Scientist: The target is a bacterial rubrerythrin diiron-binding domain-containing protein: MDIFQFAMQMEVDGEKYYRNLAKKAPHKGIANILNMLADDEMKHYNVFRELKSKTPEMLATQVLANAKNVFQKMKDESPDIKFDISDIELYKKAQEVEKESQDFYLEKSKEIKQQPQREMFLRIAEEEERHYFLLDHLIDFLSKPYTWLENAEFFHLDEY

The starting design is a 65-residue minibinder: NDEITPDGIPLSELRMMLRMMIHRKSPDGELSPENRVIVFQRLKALAPKSSEADLRRIFEEELAQ

Structure prediction before any mutation:
């Protein structure tokens, strides 16, 4: 199996992975974010499929910009969202895989002789980094109790 | 200590590719029996010159993590 076939497999599996997580999401806004990630994975699959014979165009991902509005809406409309710890662990695992994918595409780009193909691997690796940051924000949003980590006063003020 | 497999792939890279395959097939955190078969077949396709016994050992080690 060559590196293009492996990359295509990882992106199609990644699309399905995010679709599955979206079906289980505890909130519509979270499902929307996970489906945006799935859409990006399918975009990357189509790019890798075409790279063997030509240099396709790829629109830069807008997931961070689009997700900003979704996070703000969830914060404004659902300030008390409660989440299962096991869901957060699934998102942390997804974040780890995005880092591994970024690292893999960066390393494999060094082995690609044709510059347009190499540059596309680098651009997709950069988009995996944006996925990493999006998942980081999602995990942060879901795991942060309003008063625990942002306000050191919660430990002591009521006790004294 | 990055050993080279019979296929000329650094062992650390083969393990990384295997982890990526396992994780992408494990949205619930576990790899189903059906997906274990699929992932192992893909591992064999990545490393066709490696012995099946060695690939089985590597696969089970990564599953245990």

How does it sit on the target?

Colleague: Mostly through its first helix. Binder M16, M17, M20 and M21 cover a hydrophobic patch formed by target F6, M10 and F104, with salt bridges around it. In the following loop, binder P27 rests on target Y17, and the second helix contributes R42, A45 and L46. All structures here are computer models, and the binding effects are predicted from them, not measured.

Scientist: What does L46F do in the binder's second helix?

Colleague: Predicted affinity decreases sharply. L46 lies against target M1 and F6, and with phenylalanine the binder cannot be placed reliably. The ring is still hydrophobic, but may be too bulky for that space.

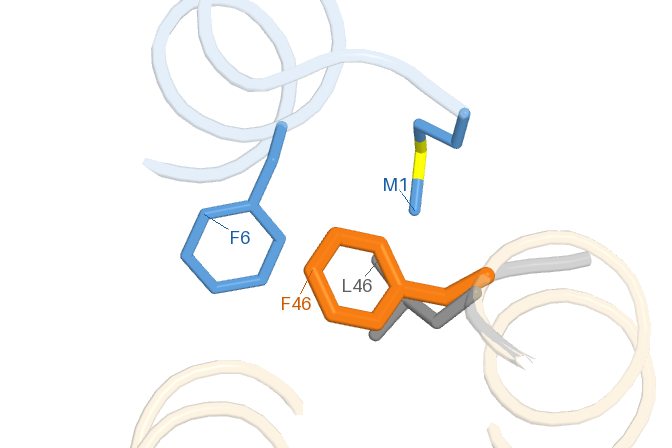
L46F overlaid on the earlier pose, with the old side chain gray, the new one orange, and target M1 and F6 blue. Dashes in these pictures mark polar contacts in a single prediction; the text goes by what most predictions agree on, which may be fewer bonds.

Scientist: And E13F, in the first helix?

Colleague: The predicted effect is strongly negative. Binder E13 forms a salt bridge with target K108, although it also sits near the like-charged E111. The variant has no dependable pose, which suggests that the attraction matters more than the repulsion.

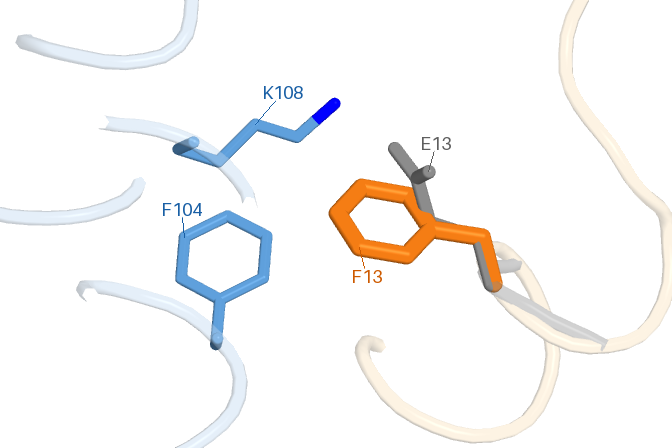
E13F overlaid on the earlier pose, with target F104 and K108.

Scientist: What about E3D together with A53E?

Colleague: The pair is predicted to be beneficial, and this variant becomes the current lead. Neither binder position 3, in a loop, nor 53, in the third helix, touches the target consistently before or after. Elsewhere, binder H23 loses its packing against target V97. The contacts don't explain the gain, and neither replacement can be credited alone.

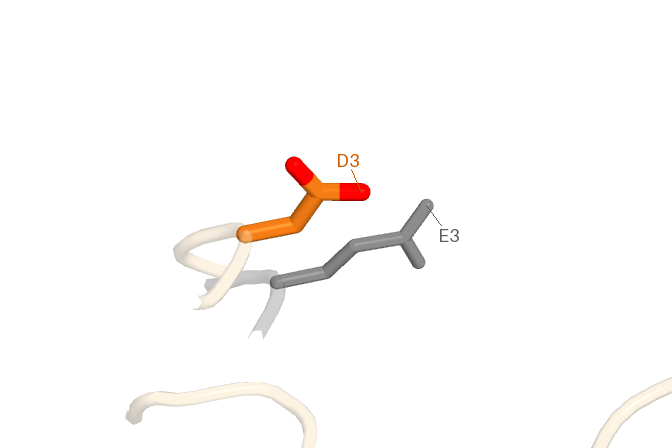
E3D, with no target residue near enough to draw.

Scientist: On that new lead, how does A45K fare?

Colleague: It is predicted to destabilize the complex severely. The backbone of binder A45 hydrogen-bonds to the backbone of target M1, and with lysine no convincing arrangement emerges. A long, positive side chain may fit poorly beside the target's amino terminus.

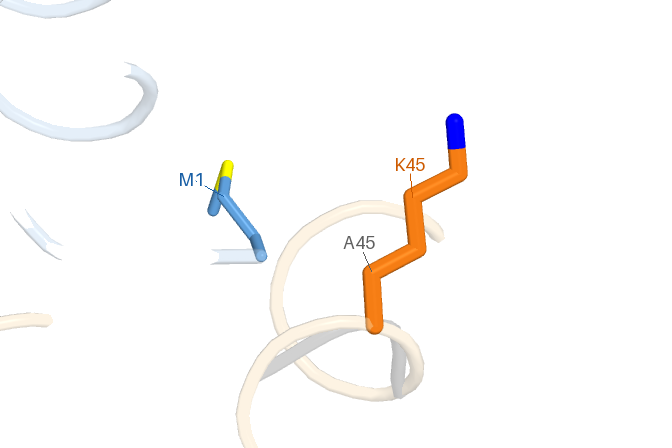
A45K overlaid on the earlier pose, beside target M1.

Scientist: What happens with R42L, a turn earlier in that helix?

Colleague: Predicted affinity decreases steeply. Binder R42 leans on target Q9 and pairs with the negative charge of D13. Leucine is shorter and uncharged, so losing that salt bridge probably helps explain why the binder's placement becomes uncertain.

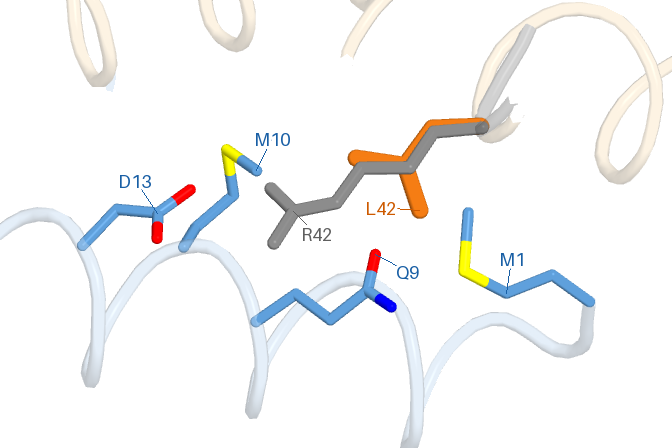
R42L on the earlier pose, with target M1, Q9, M10 and D13.

Scientist: How about E13V?

Colleague: The predicted effect is negative. The binder adopts a different pose, in which V13 meets target Y17 and the salt bridge to target K108 is gone. That hydrophobic contact belongs to a rearranged interface and apparently doesn't make up for what is lost.

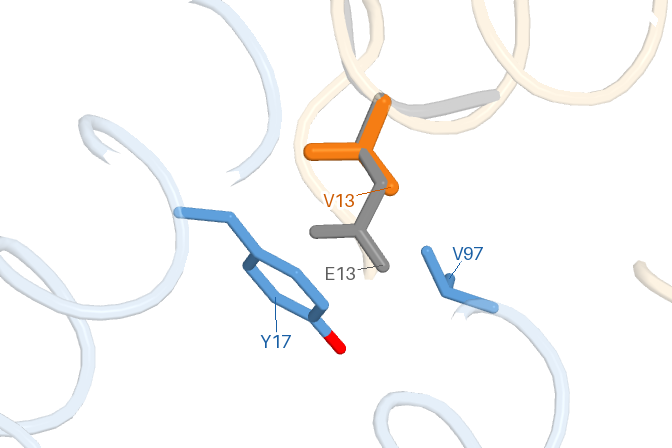
E13V, with the old binder overlaid on the new pose, near target Y17 and V97.

Scientist: What does L46M give?

Colleague: It is predicted to be highly deleterious. Leucine's contact with target M1 and F6 gives way to a poorly defined complex. Since flexible methionine and rigid phenylalanine both fare badly, this site may depend on leucine's compact, branched shape.

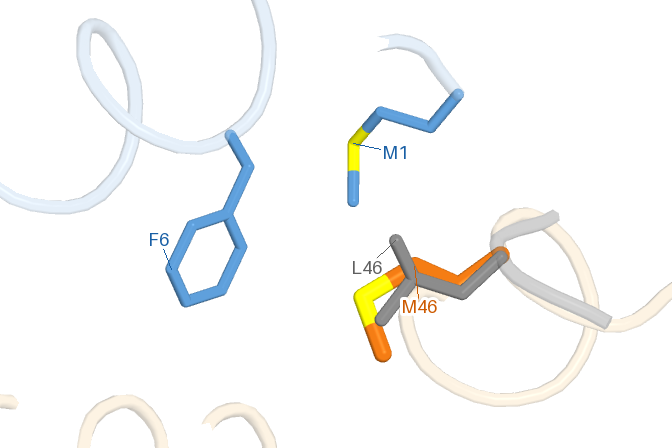
L46M beside target M1 and F6.

Scientist: And M17E, in the first helix?

Colleague: Predicted affinity decreases greatly. In the current lead, M17 rests against target F6, whereas the variant finds no reliable fit. Burying a carboxylate against an aromatic ring means stripping away its water with little compensation, a likely cost here.

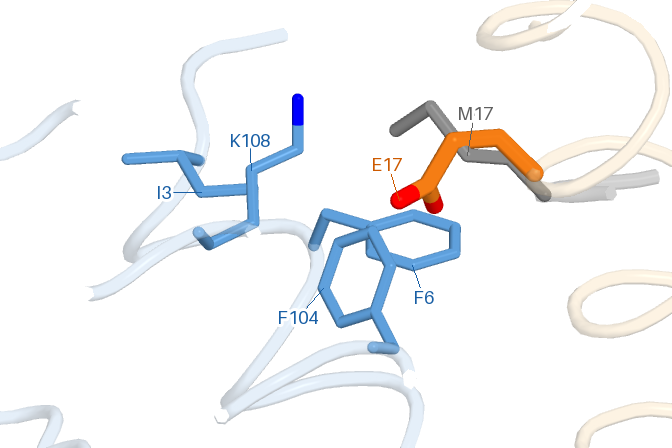
M17E on the earlier pose, with target I3, F6, F104 and K108.

Scientist: What if E13G removes that side chain altogether?

Colleague: That is predicted to destabilize the complex markedly. Glycine cannot pair with target K108, and the binding mode becomes unclear. It may also loosen the helix, though the missing charge is what it shares with phenylalanine and valine here.

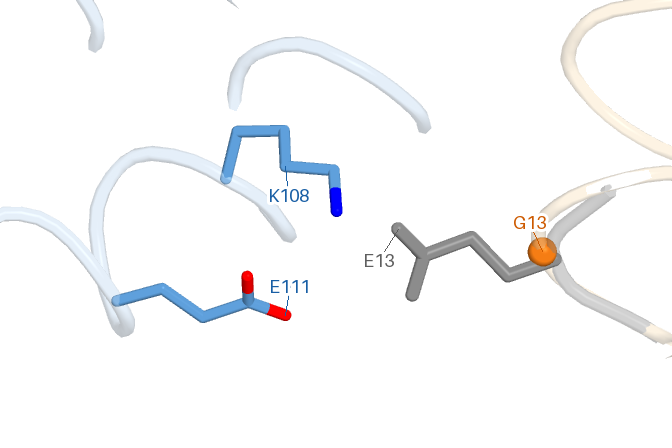
E13G on the earlier pose, with target K108 and E111.

Scientist: How do H23R and P27D do together?

Colleague: Their predicted effect is very negative. In the current lead, H23 touches and hydrogen-bonds to target E100, while P27 sits on target Y17. The variant cannot be positioned with confidence. Aspartate lacks proline's nonpolar ring and its restraint on the loop, but either replacement could be responsible.

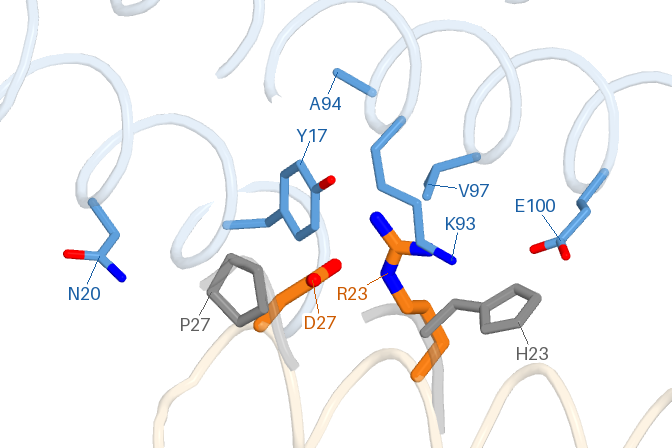
H23R and P27D on the earlier pose, with target residues including Y17, V97 and E100.

Scientist: And M16F with R42F?

Colleague: The combination is predicted to be strongly deleterious. Binder M16 normally contacts target F104, and R42 engages target Q9 and D13, but no trustworthy pose remains. As with R42L, the salt bridge cannot form, so this says little about M16F alone.

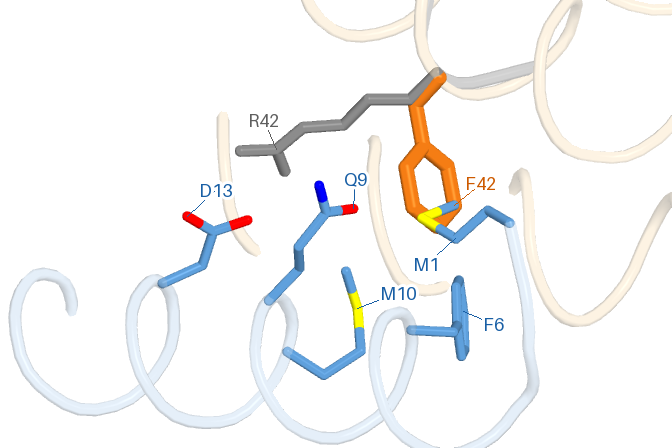
R42F on the earlier pose, with target M1, F6, Q9, M10 and D13.

Scientist: What comes of E13P plus M17G?

Colleague: Predicted affinity decreases drastically. The side chains that meet target K108 and F6 are both replaced, and the binder has no settled position. Proline and glycine also tend to disrupt helices, so lost contacts and a weakened first helix could both contribute.

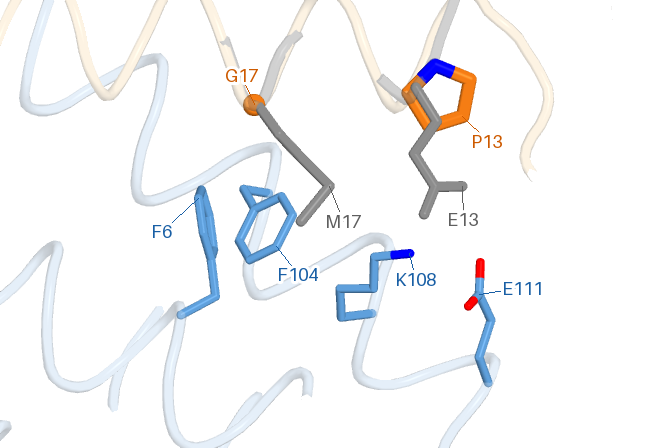
E13P and M17G on the earlier pose, with target F6, F104, K108 and E111.

Scientist: In the loop after that helix, what does D28W do?

Colleague: It is predicted to be deleterious. Binder D28 has a salt bridge to target K24, while tryptophan spreads over target N20, L21, K24 and L90. Meanwhile, binder R24 gains contact with target G14 but loses M10, and binder H23 stops packing against target E100. The large ring may win its contacts by disturbing its neighbours.

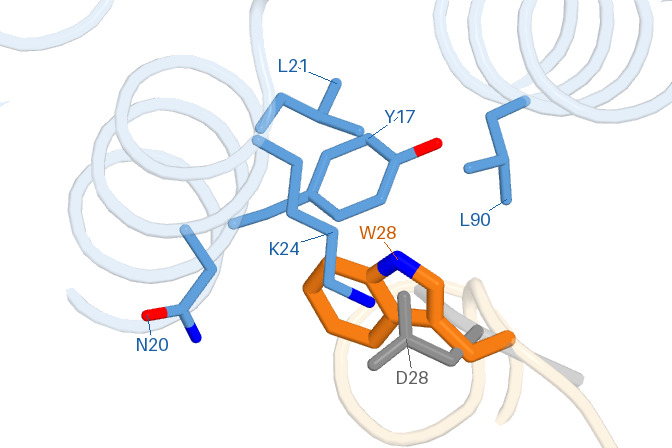
D28W among target Y17, N20, L21, K24 and L90.

Scientist: How does M20Q turn out?

Colleague: The predicted effect is large and negative. Binder M20 sits centrally in the interface, against target F6, M10, E100 and F104, and the variant lacks a credible pose. Glutamine is similar in length, so its polar amide is the likely problem in this largely hydrophobic site.

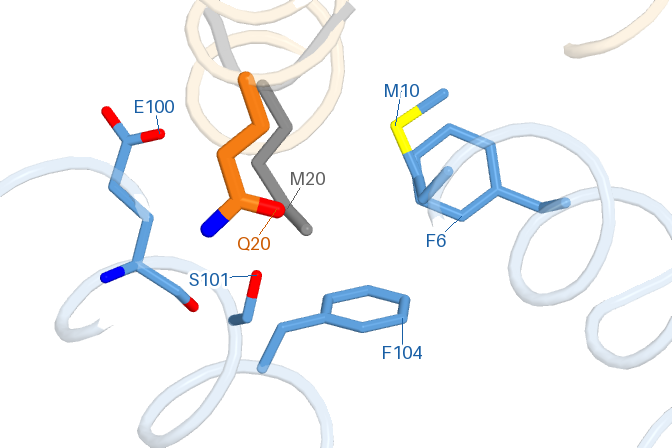
M20Q on the earlier pose, with target F6, M10, E100, S101 and F104.

Scientist: What about D28F?

Colleague: Predicted affinity increases, and D28F joins E3D and A53E in the current lead. Like tryptophan, phenylalanine trades the salt bridge for packing against target N20, L21, K24 and L90, but here the other contacts stay intact. The smaller ring seems to suit the leucines and lysine's hydrocarbon stem without straining the rest of the interface.

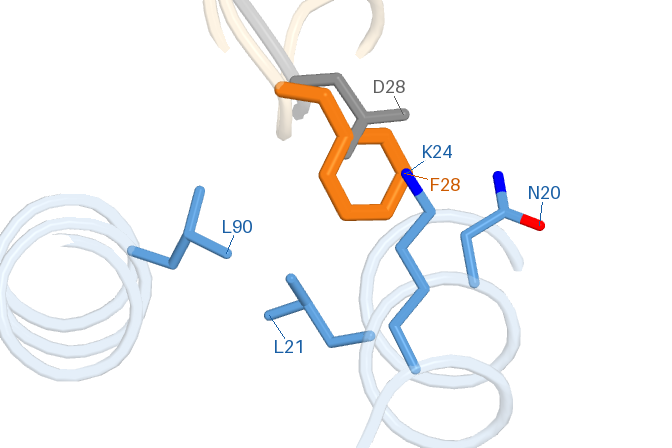
D28F among target N20, L21, K24 and L90.

Scientist: From there, what does A45Q do?

Colleague: It is predicted to destabilize the complex substantially. The backbone hydrogen bond to target M1 survives, but farther away, binder R24 loses its packing on target D13, its hydrogen bond to the V97 backbone and its salt bridge to E100, pairing with target E41 instead. Taken with A45K, this suggests that longer side chains here upset how the binder sits.

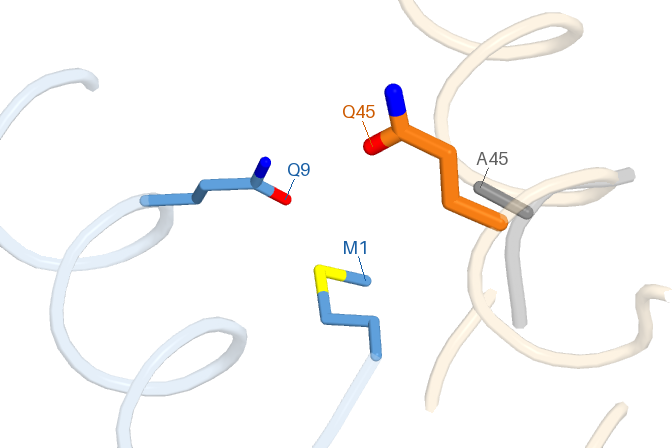
A45Q beside target M1 and Q9.

Scientist: And H23R by itself?

Colleague: Predicted affinity decreases by a wide margin. Arginine keeps contact with target E100 and replaces histidine's hydrogen bond with salt bridges to target E96 and E100. That looks attractive, so the contacts don't account for the result. Exposed salt bridges often contribute little, because water already solvates the charges well.

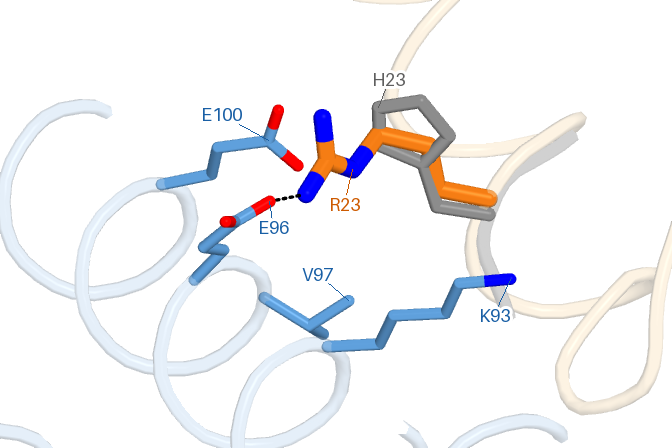
H23R with target K93, E96, V97 and E100.

Scientist: How does K25M fare, in the first helix?

Colleague: It is predicted to stabilize the complex greatly, and is carried forward. Binder K25 lies against target D13 and forms a salt bridge with it, whereas methionine only grazes it. The backbone hydrogen bond between binder A45 and target M1 also disappears. These losses don't explain the gain. Possibly lysine is costly to desolvate, or crowds the positive charges of binder R24 and R42, which also contact D13.

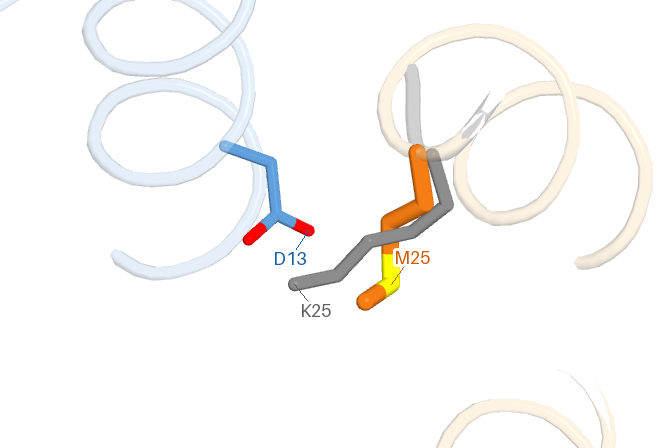
K25M beside target D13.

Scientist: Which design is best overall?

Colleague: The one carrying E3D, K25M, D28F and A53E, with a confidently modelled interface and predicted affinity far above that of the start: NDDITPDGIPLSELRMMLRMMIHRMSPFGELSPENRVIVFQRLKALAPKSSEEDLRRIFEEELAQ

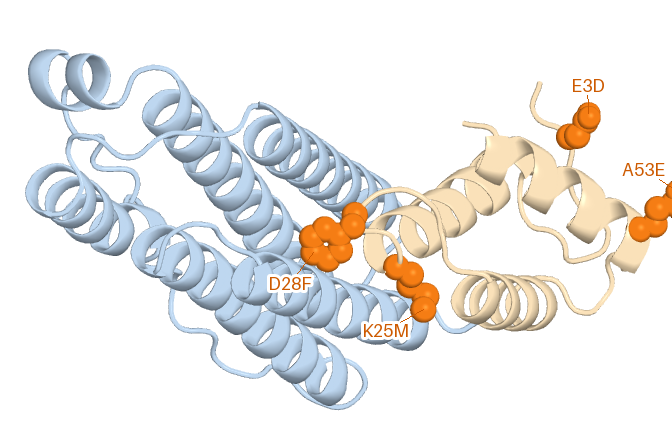
The final complex, with the target pale blue, the binder pale orange, and side chains that differ from the start as orange spheres.

Scientist: So what does this target want from a binder?

Colleague: The predictions favor a hydrophobic face over target F6, M10 and F104, supplied by binder M16, M17, M20 and M21, with leucine at 46 alongside. In the loop, they favor phenylalanine at 28 against target L21 and L90, next to the retained P27 on target Y17.

Around those patches, they favor particular polar partners: binder E13 for target K108, R42 for target D13, and H23 for target E100. Binder R24 reaches target V97, E100 and S101, though no variant tests it. Position 25 does better with methionine than lysine, and 45 with small alanine.

They disfavor polar replacements at binder 17 and 20, loss of charge at 13 or 42, arginine at 23, longer side chains at 45, phenylalanine or methionine at 46, and tryptophan at 28. An added contact is not enough in these models: the side chain also has to suit the way the whole binder sits.